The target was a pentapeptide repeat-containing protein from Micromonospora.

Target sequence: MSILPGATKKSFAGRDLRHRTLDRYSFKLCDFRGVDLRGASLRGVSFSGCDLRDADLRDTDLSYAQFSYVVTHDPEYGRTDVTGVRWHGADLRGVTAKRVIGWPHGLSDSGVTSG

Starting minibinder, 75 residues: NKIQEQLEEIKKSNDPQEILKGASILLQQHPEISEDRLERVLASIARAIIKKSGISKKDLWFDEETIERMKRGEN

Co-folded model of the target and the binder:
């Protein structure tokens, strides 16, 4: 059982979350479309099945973050989508990505699988 | 095709808990299963549970932690 803070099936779309500290938060099936997370601390955060399209992740600390999926009844649903995310200045040491939609080529080679 | 035969047998049950137990056993017996096939197997399991129980599609999903527990036989 995890005691880490987080959210499931919540919407943060379009919110201003700049400079927030969300280290090790676990987000499952959350809507982050167009969120502004510039300068946030996201160390070890987990995004599983989250919609991050057009999110602004510039200058974030995403070290050891996990971008992952959940399996649902529909194989095309439940994948984290990072299409259109802005990454400039993000710290991506140790990040993992599994079955992520829109993962830029060359952003990270360690343990990354795209599909 | 052994995985597919086992999957179809699991889905014959009308008890969602028996279907979940069967899925866990299937994963334990096939540790070499590819990620793509694993996803399709579990999606098929989810569809069967939804059809037989009426649980909403949005309320039934398997994250990595749950999948790993199923592979270890932990529920």
């Amino acid at each position: 059982m995890s005691i880490l803070p987080g959210a499931t099936k919540k919407s943060f779309a379009g919110r201003d979350l700049r400079h927030r500290t969300l280290d090790r938060y676990s987000f499952k099936l959350c809507d982050f479309r167009g969120v502004d997370l510039r300068g946030a601390s996201l160390r070890g955060v987990s995004f599983s099945g989250c919609d991050l399209r057009d999110a602004d992740l510039r200058d974030t600390d995403l070290s050891y973050a996990q971008f992952s999926y959940v399996v649902t009844h529909d194989p095309e649903y439940g994948r984290t989508d990072v299409t259109g995310v802005r990454w400039h200045g993000a710290d991506l040491r140790g990040v993992t990505a599994k079955r992520v939609i829109g993962w830029p080529h060359g952003l990270s080679d360690s343990g990354v699988t795209s599909g | 095709n052994k995985i597919q035969e086992q999957l179809e047998e699991i889905k014959k049950s009308n008890d969602p808990q028996e279907i979940l137990k069967g899925a866990s056993i299937l994963l334990q017996q096939h540790p070499e299963i590819s990620e793509d096939r694993l996803e399709r197997v579990l999606a098929s399991i989810a569809r069967a549970i939804i059809k037989k129980s009426g649980i909403s599609k949005k309320d039934l999903w398997f994250d990595e932690e749950t999948i790993e527990r199923m592979k270890r036989g932990e529920n």

All structures and binding effects were predicted from computer-generated complexes, and none was measured.

In the I50T/W61N variant, the predicted bond with the target was weaker than in the starting design. Binder Ile50 in helix 3 and Trp61 in the following loop both gave way to smaller, polar residues. Neither design could be placed reliably on the target, so contacts could not explain the decline. The starting design remained the parent sequence, the best so far and the basis for the next variant.

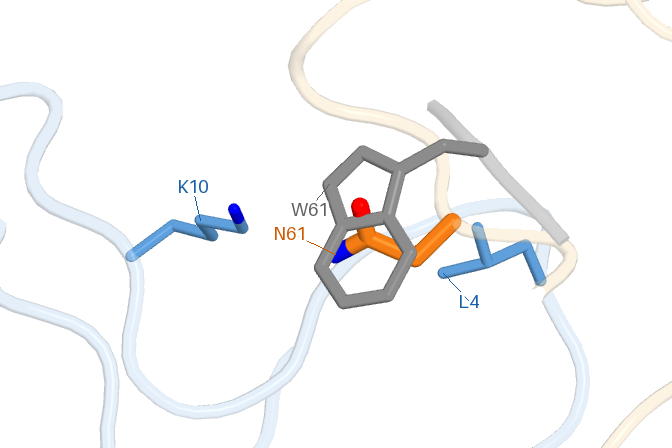
W61N near target Leu4 and Lys10, with the old binder laid onto the new pose, the old side chain in gray, the new one in orange and target residues in blue. Here and below, any dashes link polar atoms that lie close in one sampled model; the discussion ignores those that don't recur across predictions.

Predicted binding to the target, given K58W, rose sharply. With lysine at this loop position, the binder had no dependable placement. Trp58 lay against target His73 and Tyr77 and formed a backbone hydrogen bond to target Lys9. The broad indole ring probably suited these aromatic neighbors better than a flexible, charged side chain did, and removing a positive charge near target Lys9 may also have helped. K58W was carried forward.

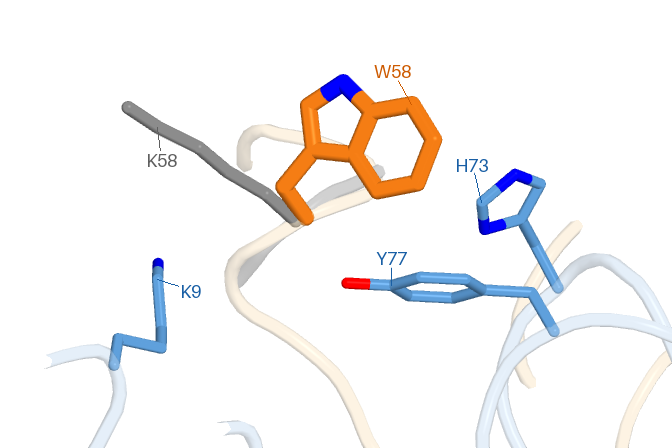
K58W with target Lys9, His73 and Tyr77.

With L42Q/A43G, modelled binding weakened greatly. In helix 3 of the parent sequence, Leu42 had rested against target Val71, and Ala43 against target His73 and Pro75. The variant no longer settled convincingly on the target. Glutamine put a polar amide at a nonpolar contact, while glycine removed a methyl group and may have loosened the helix. Either could have been responsible, and neither was kept.

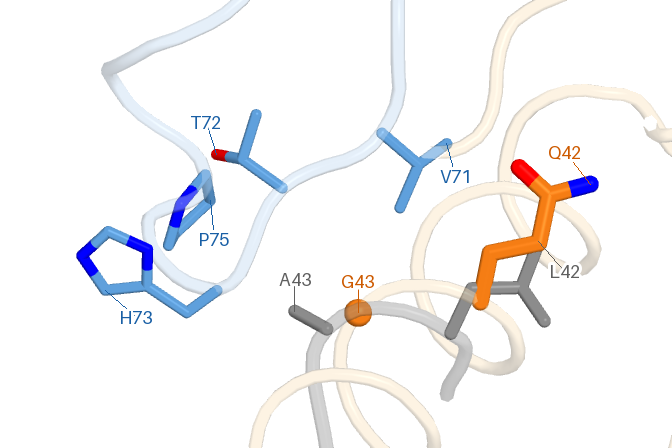
L42Q/A43G with target Val71, Thr72, His73 and Pro75.

With H30N/K57Y, the binder was predicted to hold the target far less firmly. Binder loop position 30 made no lasting target contact before or after. Binder Lys57, also in a loop, had lain against target His73 and made a backbone hydrogen bond to it; Tyr57 kept the contact but lost the bond. His73 also lost its contact with binder Trp58 and gained one with Ile50. Tyrosine may have displaced the loop, although an indirect effect of H30N could not be excluded.

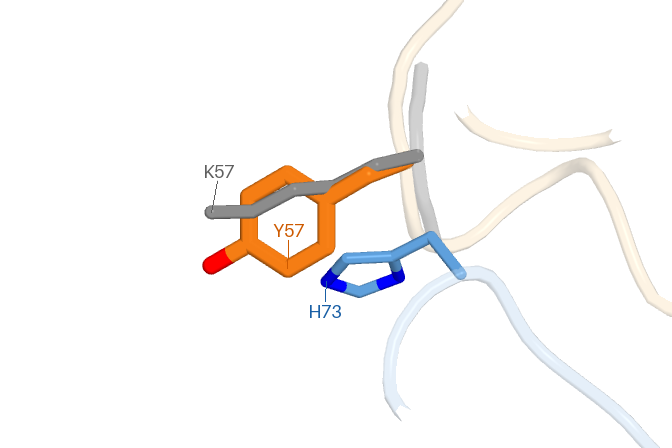
K57Y with target His73.

In the F62V/I67L variant, the computed association was weaker than in the parent sequence. Binder loop residue Phe62 had met target Val71 through both its side chain and a hydrogen bond between the backbones, and valine preserved only the bond. In helix 4, Leu67 just grazed target Tyr69 and Val71, as isoleucine had. New contacts from binder Glu39, Ile50 and Trp61 to target Pro75, His73 and Lys28, respectively, did not compensate. The loss could not be assigned to either substitution alone.

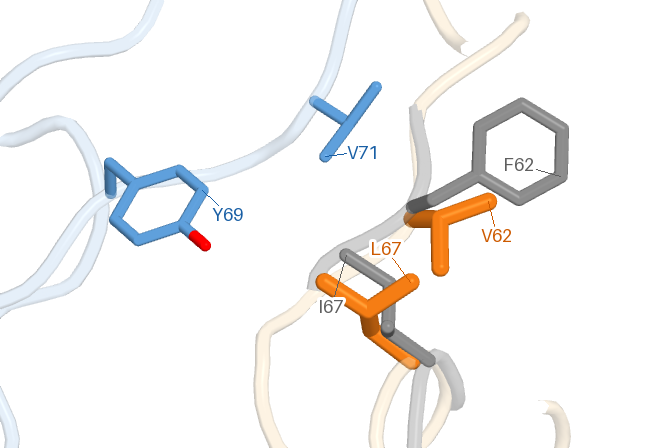
F62V/I67L with target Tyr69 and Val71.

Given W61I, predicted binding dropped. Binder loop residue Trp61 had spread across target Thr8, Lys9, Leu29 and Val70, whereas isoleucine reached only Leu29. Binder Asp63 gained a contact with target Lys28, but Phe62 stopped resting against target Val71. The smaller side chain probably covered too little of this patch to match tryptophan, and the parent sequence still carried only K58W.

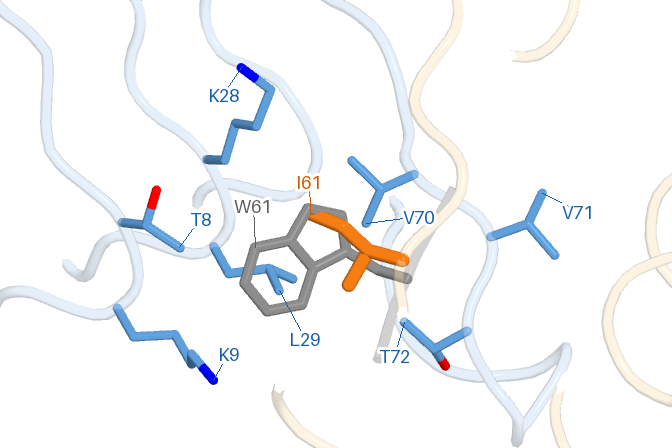
W61I with target Thr8, Lys9, Lys28, Leu29, Val70, Val71 and Thr72.

With A43S/K57Y, computed binding weakened severely. Binder Ala43 had touched target His73 and Pro75, and Lys57 had engaged His73 by packing and a backbone hydrogen bond. The variant's position on the target was too uncertain to read new contacts. Both variants containing K57Y had now fared much worse, which cast suspicion on the tyrosine without isolating it.

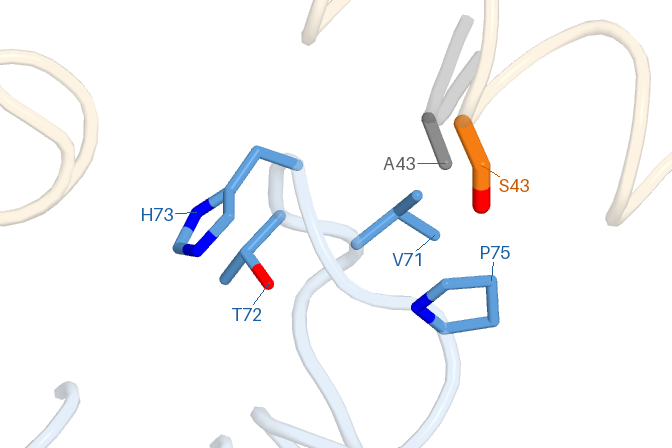
A43S with target Val71, Thr72, His73 and Pro75, the variant laid onto the earlier design's pose.

With I67E, the binder was expected to hold the target less firmly. Both isoleucine and glutamate at this helix 4 position only brushed target Tyr69 and Val71, while elsewhere binder Ala43 lost contact with target His73. A carboxylate is costly to shield from water without a charged partner, so it may have been a poor neighbor for this largely nonpolar patch.

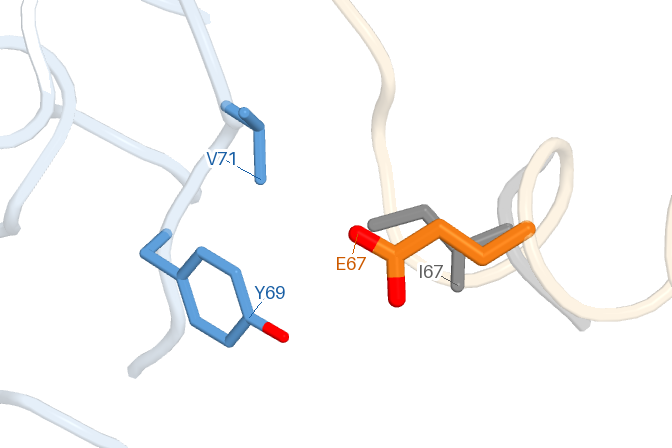
I67E with target Tyr69 and Val71.

In the D15N variant, the predicted bond with the target was about as strong as in the parent sequence. This binder loop position lay away from the interface with either residue, which probably explained why removing its charge mattered little. Binder Ile50 and Asp63 picked up contacts with target His73 and Lys28, respectively, without evident benefit. The substitution was not kept.

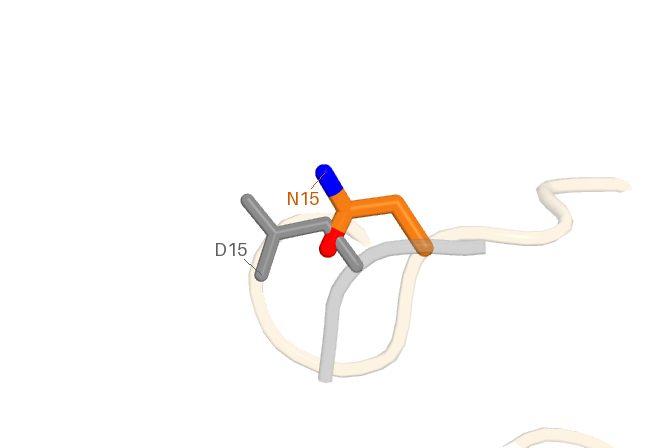
D15N, with no target residue close enough to be drawn.

Modelled binding, given A43Y/L60S, dropped steeply. Binder Ala43 had fitted against target His73 and Pro75, and loop residue Leu60 had made only glancing contact with target Val71 and Thr72. No trustworthy arrangement emerged for the variant. Tyrosine may have been too bulky where helix 3 approached the target, and serine may have deprived the binder's loop of nonpolar support, but the two effects were not separated.

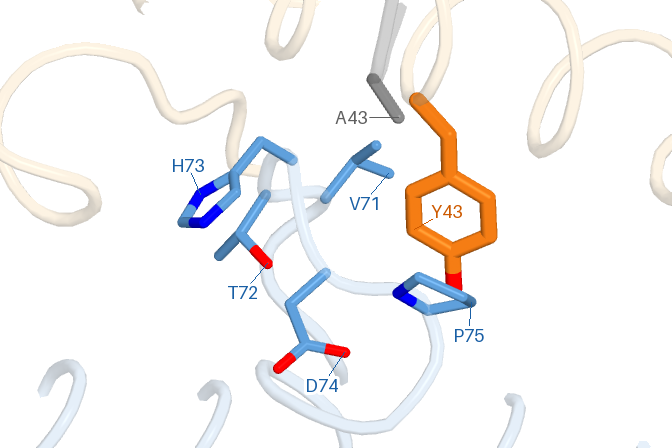
A43Y with target Val71, Thr72, His73, Asp74 and Pro75.

With W61P, predicted binding weakened greatly. The substitution removed the binder's indole ring from target Thr8, Lys9, Leu29 and Val70, and the complex could no longer be modelled with confidence. Proline also restricts the backbone, so it may have distorted the loop just before Phe62, whose main chain had been hydrogen-bonded to that of target Val71. This would fit a larger penalty than isoleucine had incurred.

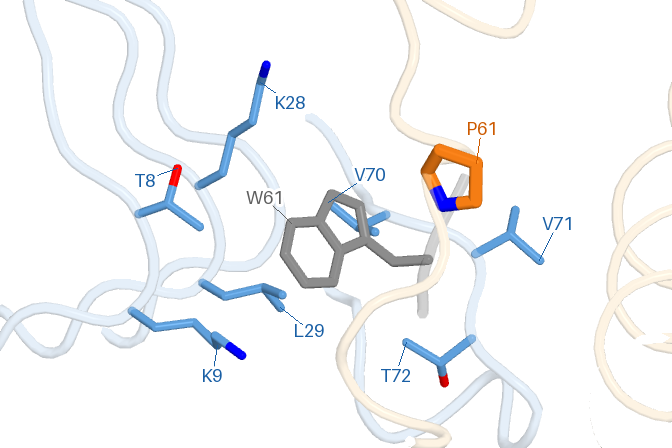
W61P with target Thr8, Lys9, Lys28, Leu29, Val70, Val71 and Thr72.

With L60K/F62S, the binder held the target far less firmly in the predictions. Binder Leu60 had skimmed target Val71 and Thr72, while Phe62 had supplied packing and a main-chain hydrogen bond at Val71. The variant had no well-defined placement. Exchanging two hydrophobic residues for a charged one and a small polar one plausibly unsettled the loop, though the share of each was unknown.

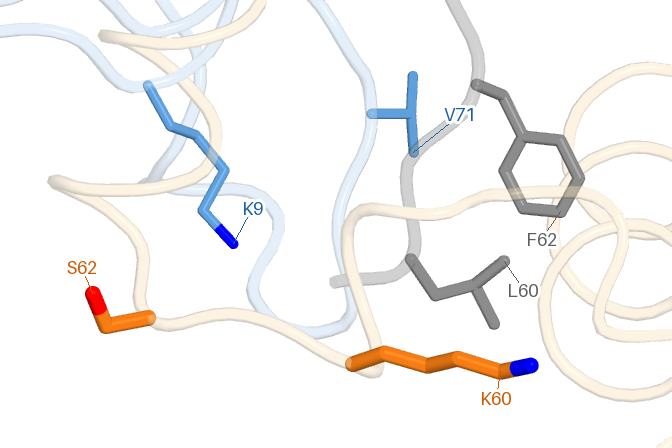
L60K/F62S with target Lys9 and Val71, the variant laid onto the earlier design's pose.

In the E39Q/F62I variant, the modelled association was about as strong as in the parent sequence. Binder Glu39 in helix 3 had contacted target Tyr69, Val71 and Arg99, forming a salt bridge with the arginine. Gln39 gave up the bridge and the Val71 contact but added a hydrogen bond to Tyr69. Binder Ile62 kept only the backbone bond to target Val71, and Ala43 and Ala46 lost contact with target His73. Either these losses were cheap or the new hydrogen bond offset them. The parent sequence stayed unchanged.

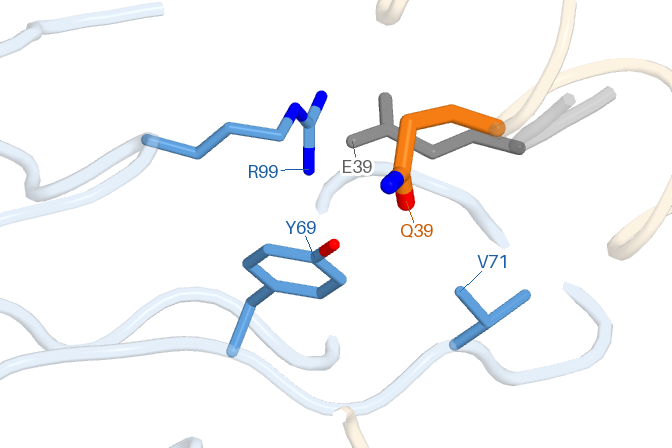
E39Q with target Tyr69, Val71 and Arg99.

Given E35Q/W61I, predicted binding rose. In helix 3, binder Gln35 kept the hydrogen bond that glutamate had made to target Tyr69 and also settled against target Arg99. Ile61 again retained only target Leu29 from the patch that tryptophan had covered. Binder Asp63 and Glu64 gained contacts with target Lys28 and Tyr69, respectively. Because W61I alone had been unfavorable in the same parent sequence, the gain pointed to E35Q, perhaps because a neutral amide fitted beside Tyr69 more easily than a carboxylate. Both substitutions joined K58W in the parent sequence.

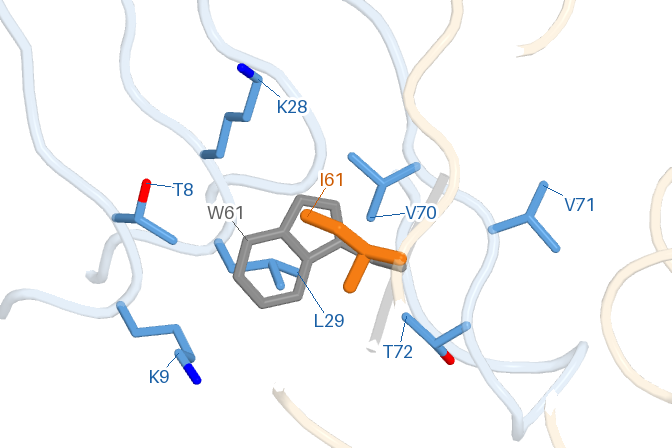
W61I in the E35Q/W61I variant, with target Thr8, Lys9, Lys28, Leu29, Val70, Val71 and Thr72.

With Q35E/A46V, computed binding weakened. The restored binder Glu35 lay against target Arg99 but lacked the hydrogen bond to Tyr69. Further along helix 3, Val46 reached target Thr72 as well as His73, which alanine had already touched. Binder Trp58 gained contacts with target Lys9, Leu29 and Thr72 but lost its backbone bond to Lys9. Binder Asp59 also lost its salt bridge to that lysine, and Ala43 its contact with target His73. The added packing apparently did not repay the lost polar interactions, and the pair was discarded.

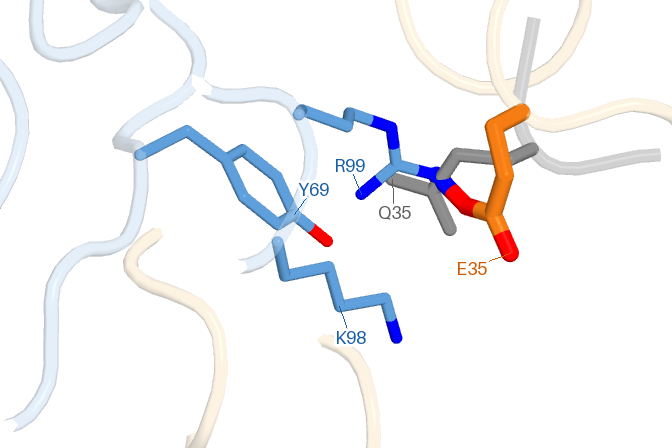
Q35E with target Tyr69, Lys98 and Arg99.

With E68D, the binder was predicted to hold the target about as firmly as before. Neither acid at this helix 4 position made a persistent target contact, so shortening the side chain while keeping its charge probably changed little. Binder Trp58 gained a contact with target Lys9, but the parent sequence was retained.

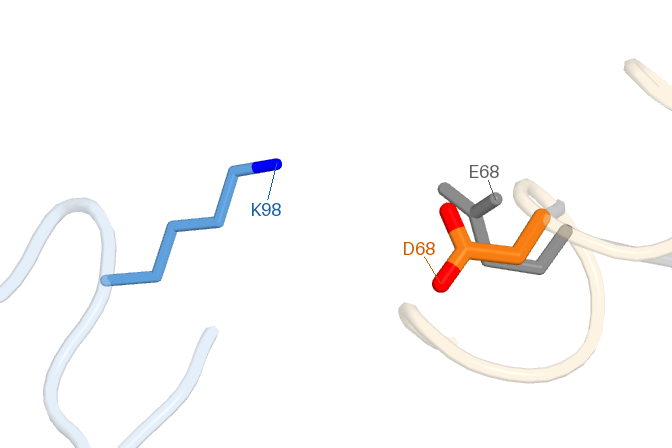
E68D with target Lys98.

In the I50H/D63G variant, the predicted bond with the target was far weaker than in the parent sequence. Binder Ile50 in helix 3 had leaned on target His73, and histidine made no consistent contact. Binder loop residue Asp63 had lain along target Lys28 and formed a salt bridge with it, whereas glycine only grazed target Val70. Binder Ile61 and Glu64 gained contacts with target Val70 and Lys98, respectively, and Glu39 lost its contact with target Tyr69. The missing charge pair, a more flexible loop and reduced packing at His73 could each have contributed.

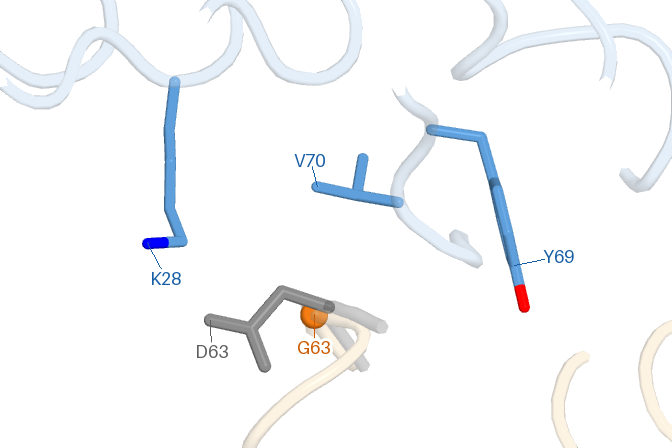
D63G with target Lys28, Tyr69 and Val70.

Modelled binding, given Q35D, dropped sharply. Binder Gln35 had hydrogen-bonded to target Tyr69 and rested against Arg99, but aspartate scarcely reached Tyr69 and made neither interaction. Binder Ala43 and Glu64 also lost their respective contacts with target His73 and Tyr69. Aspartate was probably too short for this site, and a negative charge near the target's arginine was evidently no substitute for fit.

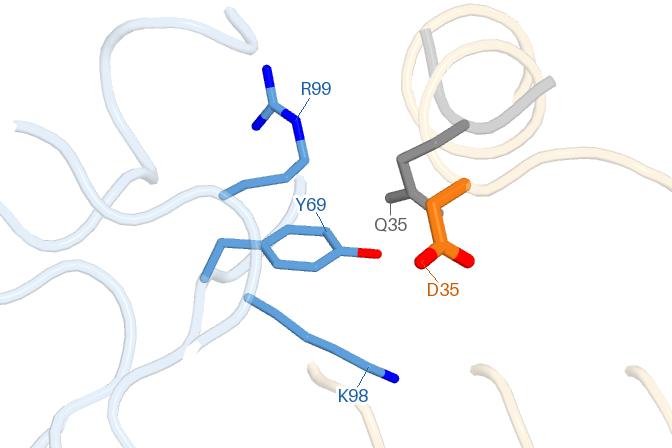
Q35D with target Tyr69, Lys98 and Arg99.

With A43S/L60F, predicted binding improved. Binder Ala43 had touched target His73 and Pro75; serine kept the Pro75 contact and hydrogen-bonded to the backbone of target Thr72. Binder Phe60 had no lasting target contact, where leucine had brushed Val71 and Thr72. Nearby, binder Trp58 gained contacts with target Lys9 and Thr72, and Ile61 with target Val70, while Ala46 drew away from target His73. Serine seemed small enough to fit while adding a polar bond, and phenylalanine may have shaped the loop from within, but neither was tested alone. The result also suggested that serine had not been the main liability in A43S/K57Y. Both substitutions were kept.

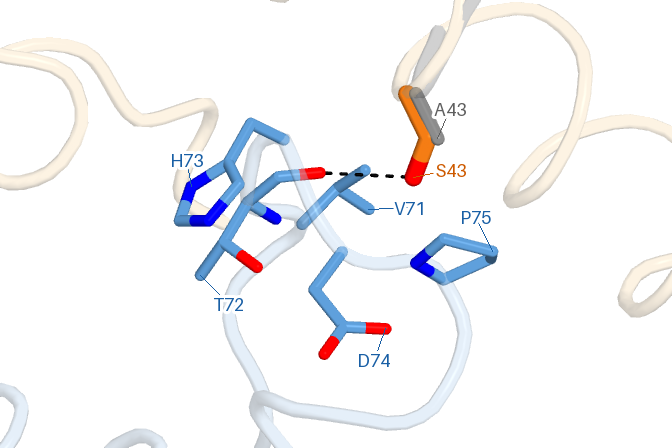
A43S with target Val71, Thr72, His73, Asp74 and Pro75.

The best design overall was E35Q/A43S/K58W/L60F/W61I. It was predicted to bind far better than the starting design, with a confidently modelled interface.

Final sequence: NKIQEQLEEIKKSNDPQEILKGASILLQQHPEISQDRLERVLSSIARAIIKKSGISKWDFIFDEETIERMKRGEN

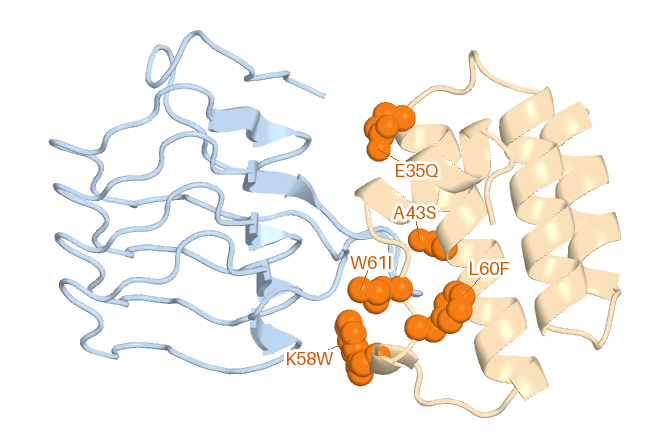
The whole final complex, with the target in pale blue, the binder in pale orange and the side chains that differ from the start as orange spheres.

Taken together, the predictions favored a binder that covered the target from Ser68 to Tyr77 using helix 3, the following loop and the start of helix 4. The clearest single gain came from tryptophan at binder position 58, a large aromatic residue against target Lys9, Thr72, His73 and Tyr77. On either side of it, binder Lys57 and Phe62 made backbone hydrogen bonds to target His73 and Val71, respectively. Position 61 suited a hydrophobic side chain over target Leu29 and Val70; the final design carried isoleucine, although tryptophan did better in the direct comparison.

In helix 3, the predictions favored glutamine at position 35, long enough to reach target Tyr69 and Arg99. The best design also had nonpolar Leu42 against target Val71, Arg47 bonded to the backbone of target His73, and a small hydrogen-bonding serine at 43, which arrived together with Phe60. Its acidic residues met the surrounding positive charges: binder Asp36 and Glu39 paired with target Arg99, Asp59 with Lys9, Asp63 with Lys28, and Glu64 with Lys98. Of these, the Glu39 bridge was lost in one double substitution without net cost.

The predictions argued directly against aspartate at binder position 35, proline at 61 and glutamate at 67. With less certainty, because the substitutions came in pairs, they disfavored tyrosine at 57, glycine or a bulky ring at 43, glycine at 63, and polar replacements at 42, 50, 60 and 62. Conservative changes at positions 15 and 68, which lacked steady target contacts, offered no predicted gain.